Antibody Fv variants against the regulatory protein ArsR

The target was the regulatory protein ArsR from the Terrabacteria group: MQLTLSTISEPNRFNIIELLKQGPRSVSDLVELLNIGQPQVSRHLRILNEAGLVKVRKNAQQRIYSLEARPFQELDEWLDSFSRLWEERLDNFEDYMSDLNGKES

The starting Fv had these heavy (HC) and light (LC) chains, each numbered sequentially: VH: EVQLVQSGAEVKKPGSSVKVSCKASGYTFNSYSISWVRQAPGQGLEWMGVIIPDDGYENYAQKFQGRVTITADESTSTAYMELSSLRSEDTAVYYCARGGGPSVYYLGYWGQGTLVTVSS VL: NFMLTQPHSVSESPGKTVTISCTRSSGSIHIHNVQWYQQRPGSAPTTVIYENNKRPSGVPDRFSGSIDSSSNSASLTISGLKTEDEADYYCQSSDLFIFLIVFGGGTKLTVL

Modelled complex:
């Protein structure tokens, strides 16, 4: 979890993830779409791969990148835990606001 | 302005192959995916596979793996779907569909369909 | 890998509102997004909703889409029904990790 969050916090890696949500991409596609140099894209893809966030498949003469499912499913579950927490806190906040409004009189 | 024009209806015998074409216009052909979807008479839509012409990426539904080949000719802006070992249950309208933007999962533009009839 | 289940048919009167459901059998519908297509007899499908709740240009705002993560389902809602809305409607979702596209069985909408 912490590795996933720290890895995707970098703007170029975040954008790579967003593009890969739309379909598989070659290095050349990502270079073109991100408008940054190929060495930077390749470095970011290596970092993402080493963090277990992307996978690579050779397709003829190209390397095609796509997302790994597991880390994003884990991230989704972690964010879900905050939704349950916020639901509980919203109920308490409504009670607090009711009490506060009652004291105004 | 985006148009996908498919080849005409075909009548085929069991055991043969069919190759349907899909000529694209009004956009940069290499930049968008082409999926193939079929619909048997009175039935629903069934995805067969996809090609991304720019990088040659292909993927197929498991049901059709080994029988379907999807290709693209960049010089003519034309995608092809070839289905082999035809059976009567392959009788259907075959559609090509382009991605609605950069996404391969949203089929934004559809061809007119090609009826393929498989009968003895 | 997964299935999308839709009611076989729905009907409603002109001017009223109809909702068509689409339930995903496995994998989170929230992650993979849902598209909705309209198909009139003899015609190719056209997109009415993409990415859960977005409308392509030219689709009227009386078409709306929603997701319910707790039931792992999507809904297409058509308000102010018109006779030209009578069509087959297909939901479609994906597995973005293995590049799979799956359609629901379709729902025949009758406007009476």
């Amino acid at each position: 979890m912490q590795l996933t969050l720290s890895t995707i916090s970098e703007p170029n890696r975040f954008n790579i993830i967003e593009l890969l949500k739309q379909g598989p991409r070659s290095v050349s596609d990502l270079v073109e779409l991100l408008n940054i140099g190929q060495p930077q894209v390749s470095r970011h893809l290596r970092i993402l791969n080493e963090a277990g966030l992307v996978k690579v498949r050779k397709n003829a003469q190209q390397r095609i990148y796509s997302l790994e499912a597991r880390p994003f499913q884990e991230l989704d579950e972690w964010l879900d835990s905050f939704s349950r927490l916020w639901e509980e806190r919203l109920d308490n906040f409504e009670d607090y606001m009711s009490d506060l409004n009652g004291k105004e009189s | 302005e985006v148009q996908l024009v498919q080849s005409g209806a075909e009548v085929k015998k069991p055991g043969s192959s069919v190759k349907v074409s899909c000529k694209a216009s009004g956009y940069t052909f290499n930049s968008y995916s082409i999926s193939w979807v079929r619909q048997a008479p009175g039935q629903g839509l069934e995805w067969m596979g996809v090609i991304i012409p720019d990088d040659g990426y292909e993927n197929y539904a498991q049901k059709f793996q080994g029988r379907v080949t999807i290709t693209a000719d960049e010089s003519t802006s034309t995608a092809y779907m070839e289905l082999s070992s035809l059976r009567s249950e392959d009788t259907a309208v075959y559609y090509c569909a382009r991605g609605g933007g950069p996404s391969v999962y949203y089929l934004g533009y559809w061809g007119q369909g090609t009826l393929v009839t498989v009968s003895s | 890998n997964f299935m999308l289940t839709q009611p076989h048919s729905v009907s409603e009167s002109p001017g009223k509102t109809v909702t068509i459901s689409c339930t995903r059998s496995s994998g989170s519908i929230h992650i993979h997004n849902v598209q909705w297509y309209q198909q009139r007899p003899g015609s190719a499908p056209t997109t009415v909703i993409y990415e859960n709740n977005k409308r392509p240009s030219g689709v009227p705002d009386r078409f709306s889409g929603s997701i319910d993560s707790s039931s792992n389902s999507a809904s297409l809602t058509i308000s102010g029904l018109k006779t030209e809305d009578e069509a087959d409607y297909y939901c479609q979702s994906s597995d973005l990790f293995i590049f799979l596209i799956v359609f629901g069985g379709g729902t025949k909408l009758t406007v009476l």

All structures and effects on binding described here were predicted by computation, and none was measured.

The first mutant put aspartate in place of HC Tyr57, in CDR-H2, and was predicted to bind worse. Neither it nor the starting design could be placed reliably on the target, so no contacts explained the cost of trading an aromatic ring for a short acid. Tyrosine stayed.

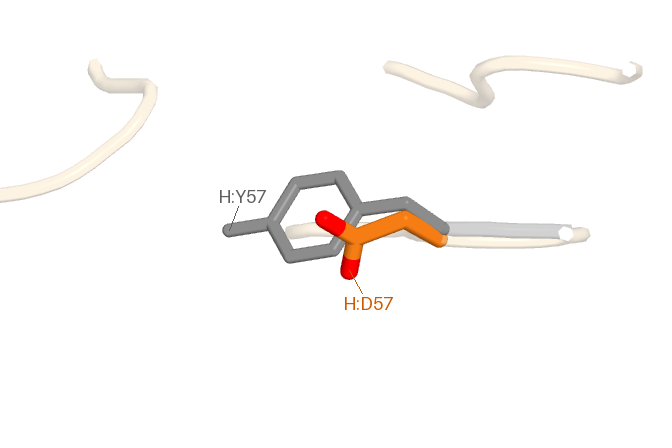
Aspartate in place of HC Tyr57, with the old binder laid onto the new pose, the old side chain gray and the new one orange; target residues, blue in other close-ups, were too distant to draw. Throughout, dashed lines are the polar contacts of just the one model drawn; the text counts only contacts that most of the models share.

With lysine in place of HC Asp54, also in CDR-H2, predicted affinity increased. The complex now had a well-defined arrangement, in which the lysine formed salt bridges with target Asp29 and Glu32. An aspartate would probably have been repelled by that acidic pair, whereas a long, positive side chain complemented it. This mutant became the parent sequence.

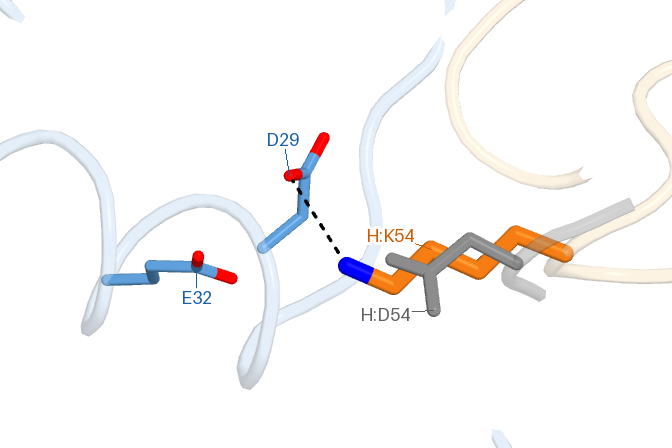
Lysine in place of HC Asp54, with target Asp29 and Glu32.

Histidine in place of LC Ser28, in CDR-L1, left predicted affinity about the same. Serine had hydrogen-bonded to target Asp76, while histidine only grazed it, suggesting that this bond was dispensable. The parent sequence was kept.

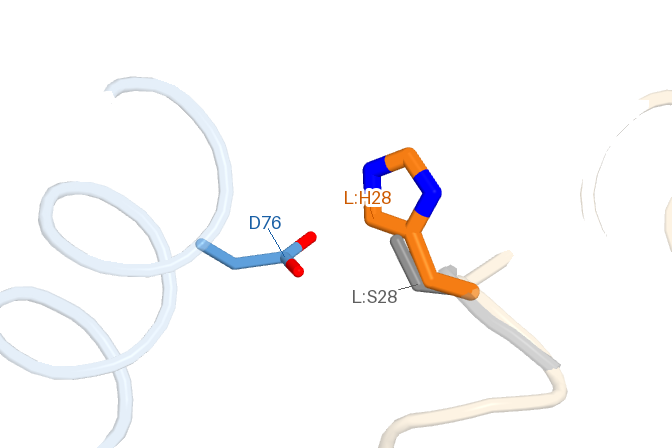
Histidine in place of LC Ser28, with target Asp76.

Threonine in place of HC Asp55, in CDR-H2, made no appreciable difference to predicted binding. Both residues made a backbone hydrogen bond to target Asn59 and rested against target Ile64, contacts that apparently needed no negative charge. HC Lys54 gained some packing against target Asp29, without evident benefit. Aspartate was retained.

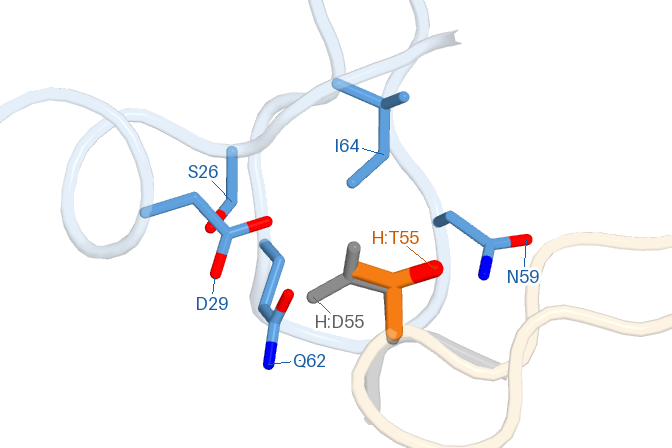
Threonine in place of HC Asp55, with target Ser26, Asp29, Asn59, Gln62 and Ile64.

The next mutant combined asparagine in place of HC Ile52, in CDR-H2, with valine in place of LC Ile31, in CDR-L1. It was predicted to bind about as well as the parent sequence. Asparagine gave up the packing against target Pro24, and the shorter valine scarcely reached target Asp76, where isoleucine had rested. HC Lys54 again gained packing against target Asp29, which may have offset those losses. Neither substitution was carried forward.

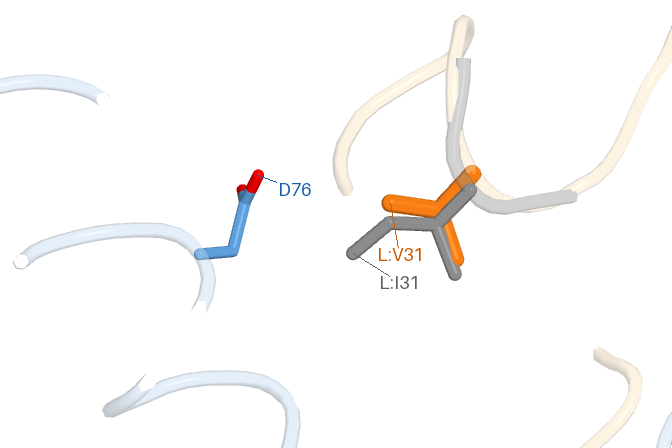
Valine in place of LC Ile31, with target Asp76.

Tyrosine in place of both HC Lys54 and LC Ile31 produced a far poorer predicted binder. The lysine had paired with target Asp29 and Glu32, and the isoleucine had lain against target Asp76; the mutant had no dependable placement. Losing the positive charge was a plausible cause, but a bulky ring in CDR-L1 could also have contributed. Both substitutions were dropped.

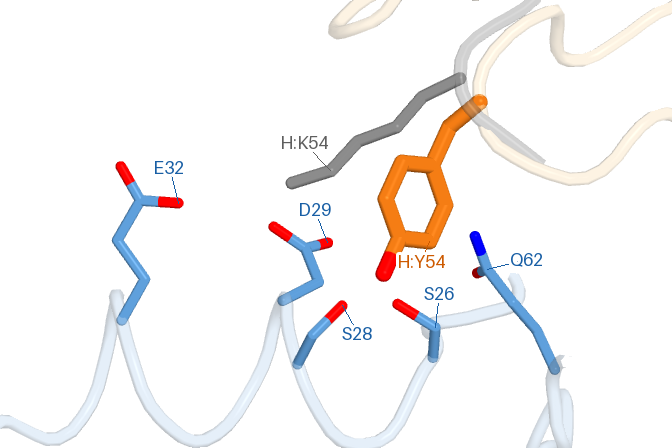
Tyrosine in place of HC Lys54, laid onto the earlier design's pose, with target Ser26, Ser28, Asp29, Glu32 and Gln62.

Valine in place of HC Ser103, in CDR-H3, was predicted to weaken binding. Serine had only brushed target Gln22, yet with valine the binding arrangement became uncertain. So faint a contact did not explain the result, although the loop may have needed a small or polar residue here. Serine stayed.

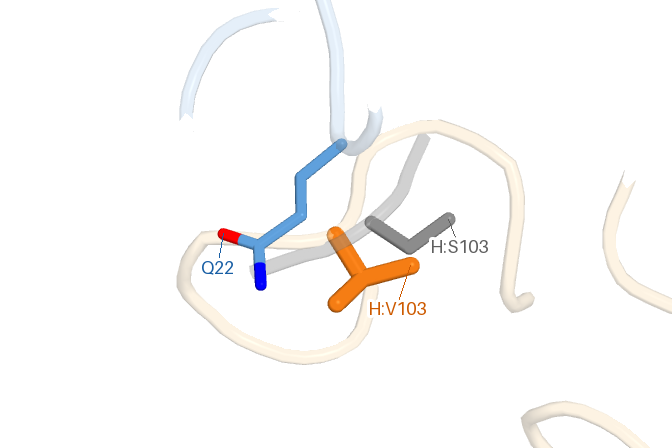
Valine in place of HC Ser103, with target Gln22.

With histidine in place of HC Tyr105, further along CDR-H3, predicted affinity decreased sharply. Tyrosine had lain across target Gln22 and Gly23, and no convincing complex emerged without it. Glycine leaves the backbone exposed to a flat ring, and the smaller, more polar histidine may have covered that surface poorly. The substitution was discarded.

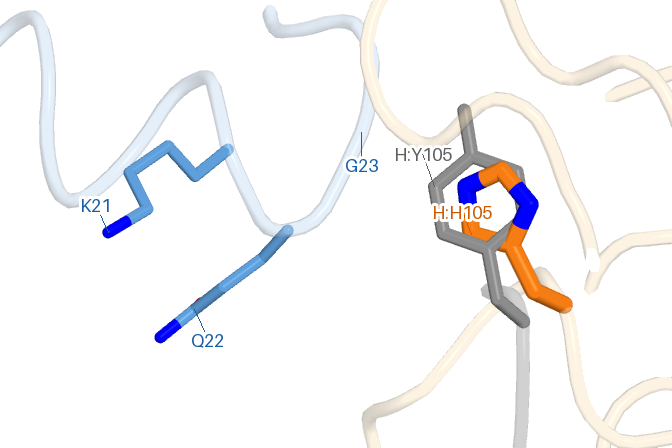
Histidine in place of HC Tyr105, with target Lys21, Gln22 and Gly23.

A mutant with leucine in place of HC Ile52 and isoleucine in place of LC Phe97, in CDR-L3, was predicted to bind far worse. In the parent sequence, HC Ile52 met target Pro24, while LC Phe97 made a backbone hydrogen bond to target Lys55 and nestled among target Leu67, Glu68, Ala69 and Phe72. The mutant could not be positioned with confidence. Removing such a well-surrounded ring seemed the likelier cause, though neither substitution was tested alone. Neither was kept.

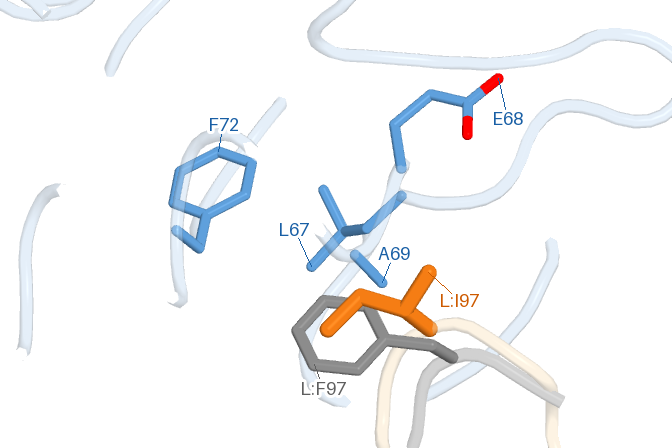
Isoleucine in place of LC Phe97, with target Leu67, Glu68, Ala69 and Phe72.

Threonine in place of HC Val104, in CDR-H3, was predicted to weaken binding greatly. Valine had packed against target Gly23 and shared a backbone-to-backbone hydrogen bond with target Gln22; the mutant's contacts could not be established. Threonine has nearly the same shape but swaps a methyl for a hydroxyl, so the penalty may have come from burying a polar group without a partner. Valine remained.

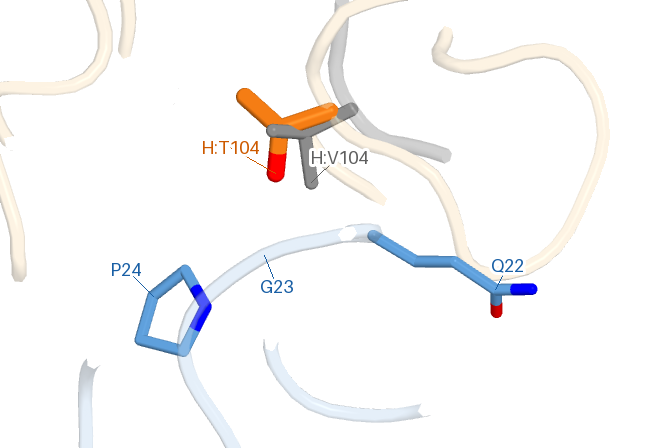
Threonine in place of HC Val104, with target Gln22, Gly23 and Pro24.

Leucine in place of HC Pro102, in the same loop, gave a better predicted binder. Proline had rested on target Gln22, whereas leucine made a backbone hydrogen bond to target Arg25 and reached target Leu33. Removing the proline ring probably freed the backbone to form that bond, and the longer side chain offered a hydrophobic contact. This mutant became the parent sequence.

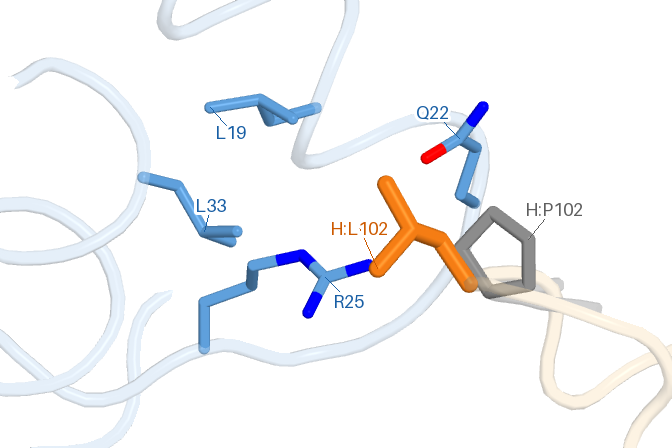
Leucine in place of HC Pro102, with target Leu19, Gln22, Arg25 and Leu33.

With threonine in place of HC Gly56, in CDR-H2, and glutamine in place of LC Phe97, predicted affinity decreased steeply. Glycine had made a backbone hydrogen bond to target Asn59, and phenylalanine had covered the patch around target Leu67 and Phe72. No reliable arrangement was found for the mutant. A branched residue may have strained CDR-H2, a polar amide may have been a poor substitute for the ring, or both. The pair was set aside.

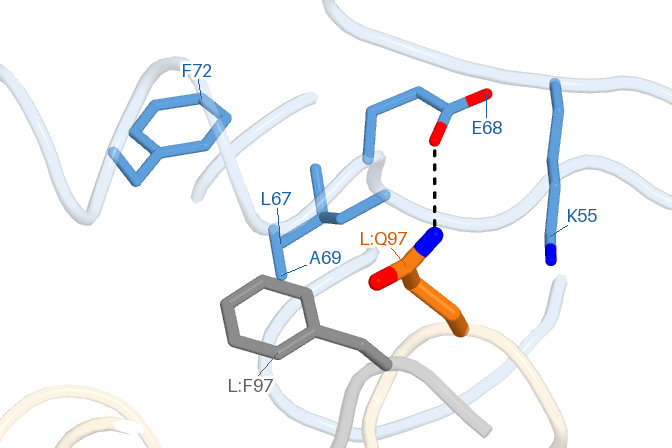
Glutamine in place of LC Phe97, with target Lys55, Leu67, Glu68, Ala69 and Phe72.

Valine in place of LC Phe99, in CDR-L3, was predicted to strengthen binding greatly. Phenylalanine had contacted target Gly23, Pro24 and Ser66, and valine kept only Pro24. Elsewhere, however, HC Glu58 gained a backbone hydrogen bond to target Arg57. The large ring may have held the two proteins slightly apart, so that a smaller side chain touched less but let the rest fit better. Valine joined the parent sequence.

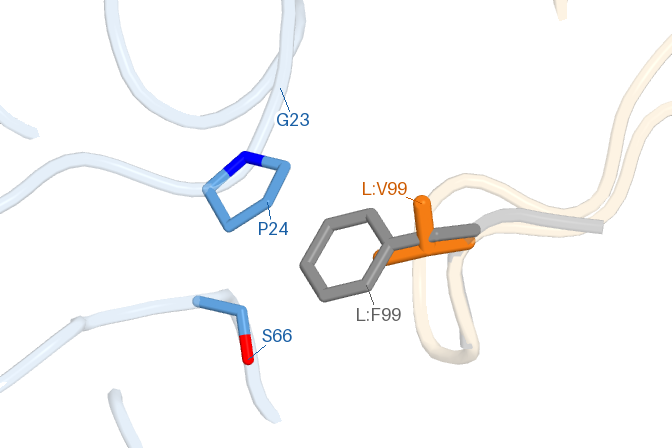
Valine in place of LC Phe99, with target Gly23, Pro24 and Ser66.

Phenylalanine in place of HC Leu102, together with valine in place of LC Ile98 in CDR-L3, yielded a poorer predicted binder. The leucine's backbone hydrogen bond to target Arg25 disappeared, and phenylalanine merely skimmed target Gln22 and Arg25. Neither residue at LC position 98 touched the target consistently, which pointed to the HC substitution without proving it responsible. Both were dropped.

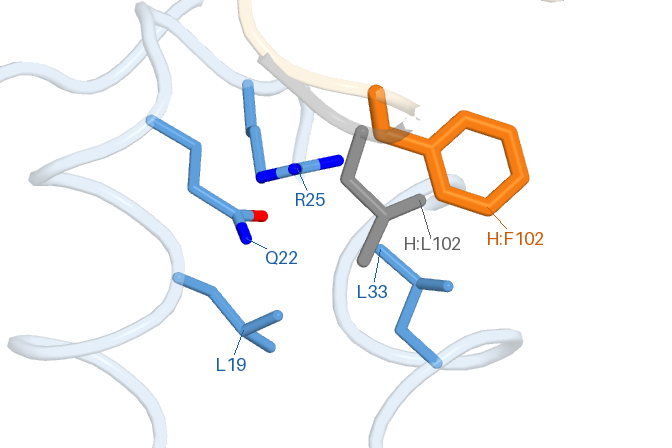
Phenylalanine in place of HC Leu102, with target Leu19, Gln22, Arg25 and Leu33.

With isoleucine in place of LC Leu96 and glutamate in place of LC Ile98, both in CDR-L3, predicted affinity increased. Packing at LC position 96 moved from target Leu67 to target Lys21. Glutamate formed a salt bridge with target Lys55 from a position that had made no lasting contact, and HC Asn59 gained a hydrogen bond to target Arg57. The new charge pair was an appealing explanation, but its share could not be separated from the repacking. Both substitutions entered the parent sequence.

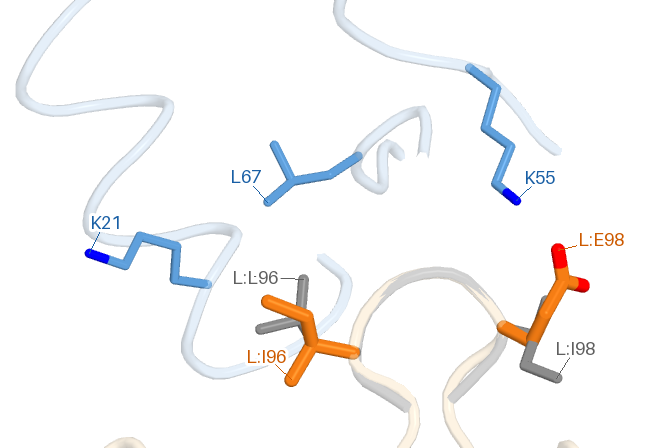
Isoleucine in place of LC Leu96 and glutamate in place of LC Ile98, with target Lys21, Lys55 and Leu67.

Glycine in place of LC His30, in CDR-L1, left predicted binding essentially unchanged. Histidine had both hydrogen-bonded to and packed against target Asp76, while glycine made no persistent contact. Those interactions apparently added little, perhaps because water could satisfy the aspartate equally well. Histidine was retained.

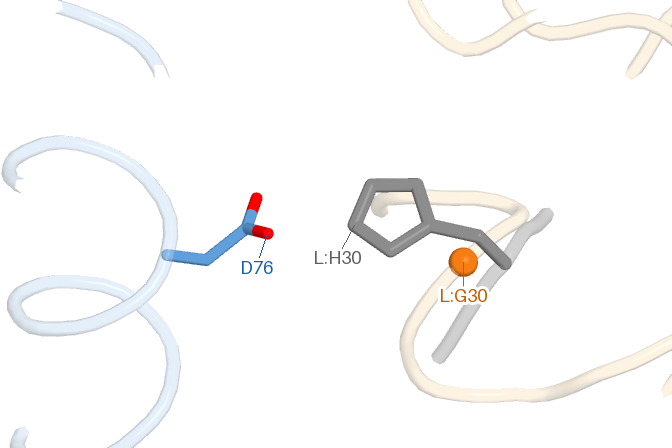
Glycine in place of LC His30, with target Asp76.

The best design overall, a far better predicted binder than the start, carried HC Lys54 and Leu102 with LC Ile96, Glu98 and Val99: VH: EVQLVQSGAEVKKPGSSVKVSCKASGYTFNSYSISWVRQAPGQGLEWMGVIIPKDGYENYAQKFQGRVTITADESTSTAYMELSSLRSEDTAVYYCARGGGLSVYYLGYWGQGTLVTVSS VL: NFMLTQPHSVSESPGKTVTISCTRSSGSIHIHNVQWYQQRPGSAPTTVIYENNKRPSGVPDRFSGSIDSSSNSASLTISGLKTEDEADYYCQSSDIFEVLIVFGGGTKLTVL

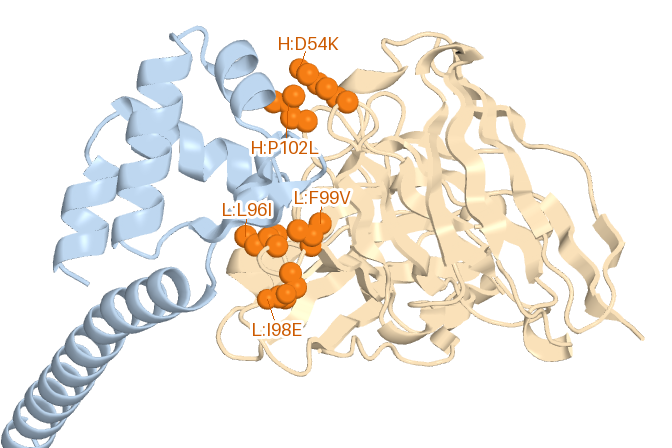
The final complex, with the target pale blue, the binder pale orange and the side chains that differed from the start as orange spheres.

Taken together, the predictions favored complementary charges: a positive side chain at HC 54 facing target Asp29 and Glu32 and, tested only alongside LC Ile96, a negative one at LC 98 facing target Lys55. Along target Gln22 to Arg25, they favored closely fitted, largely nonpolar residues, namely HC Leu102, Val104 and Tyr105 and a compact valine at LC 99. They also preferred tyrosine to aspartate at HC 57, where the ring lay against target Pro24, Arg57 and Ile64 in the final complex. An aromatic ring at LC 97 appeared to suit the patch around target Leu67 and Phe72, although that evidence came only from double mutants.

The predictions argued against more polar replacements at HC 104 and 105, valine at HC 103, a bulky ring at LC 99 and, less certainly, one at HC 102. Individual CDR-L1 contacts with target Asp76 could be lost at little predicted cost, so the choices that seemed to matter most lay in CDR-H2, CDR-H3 and CDR-L3.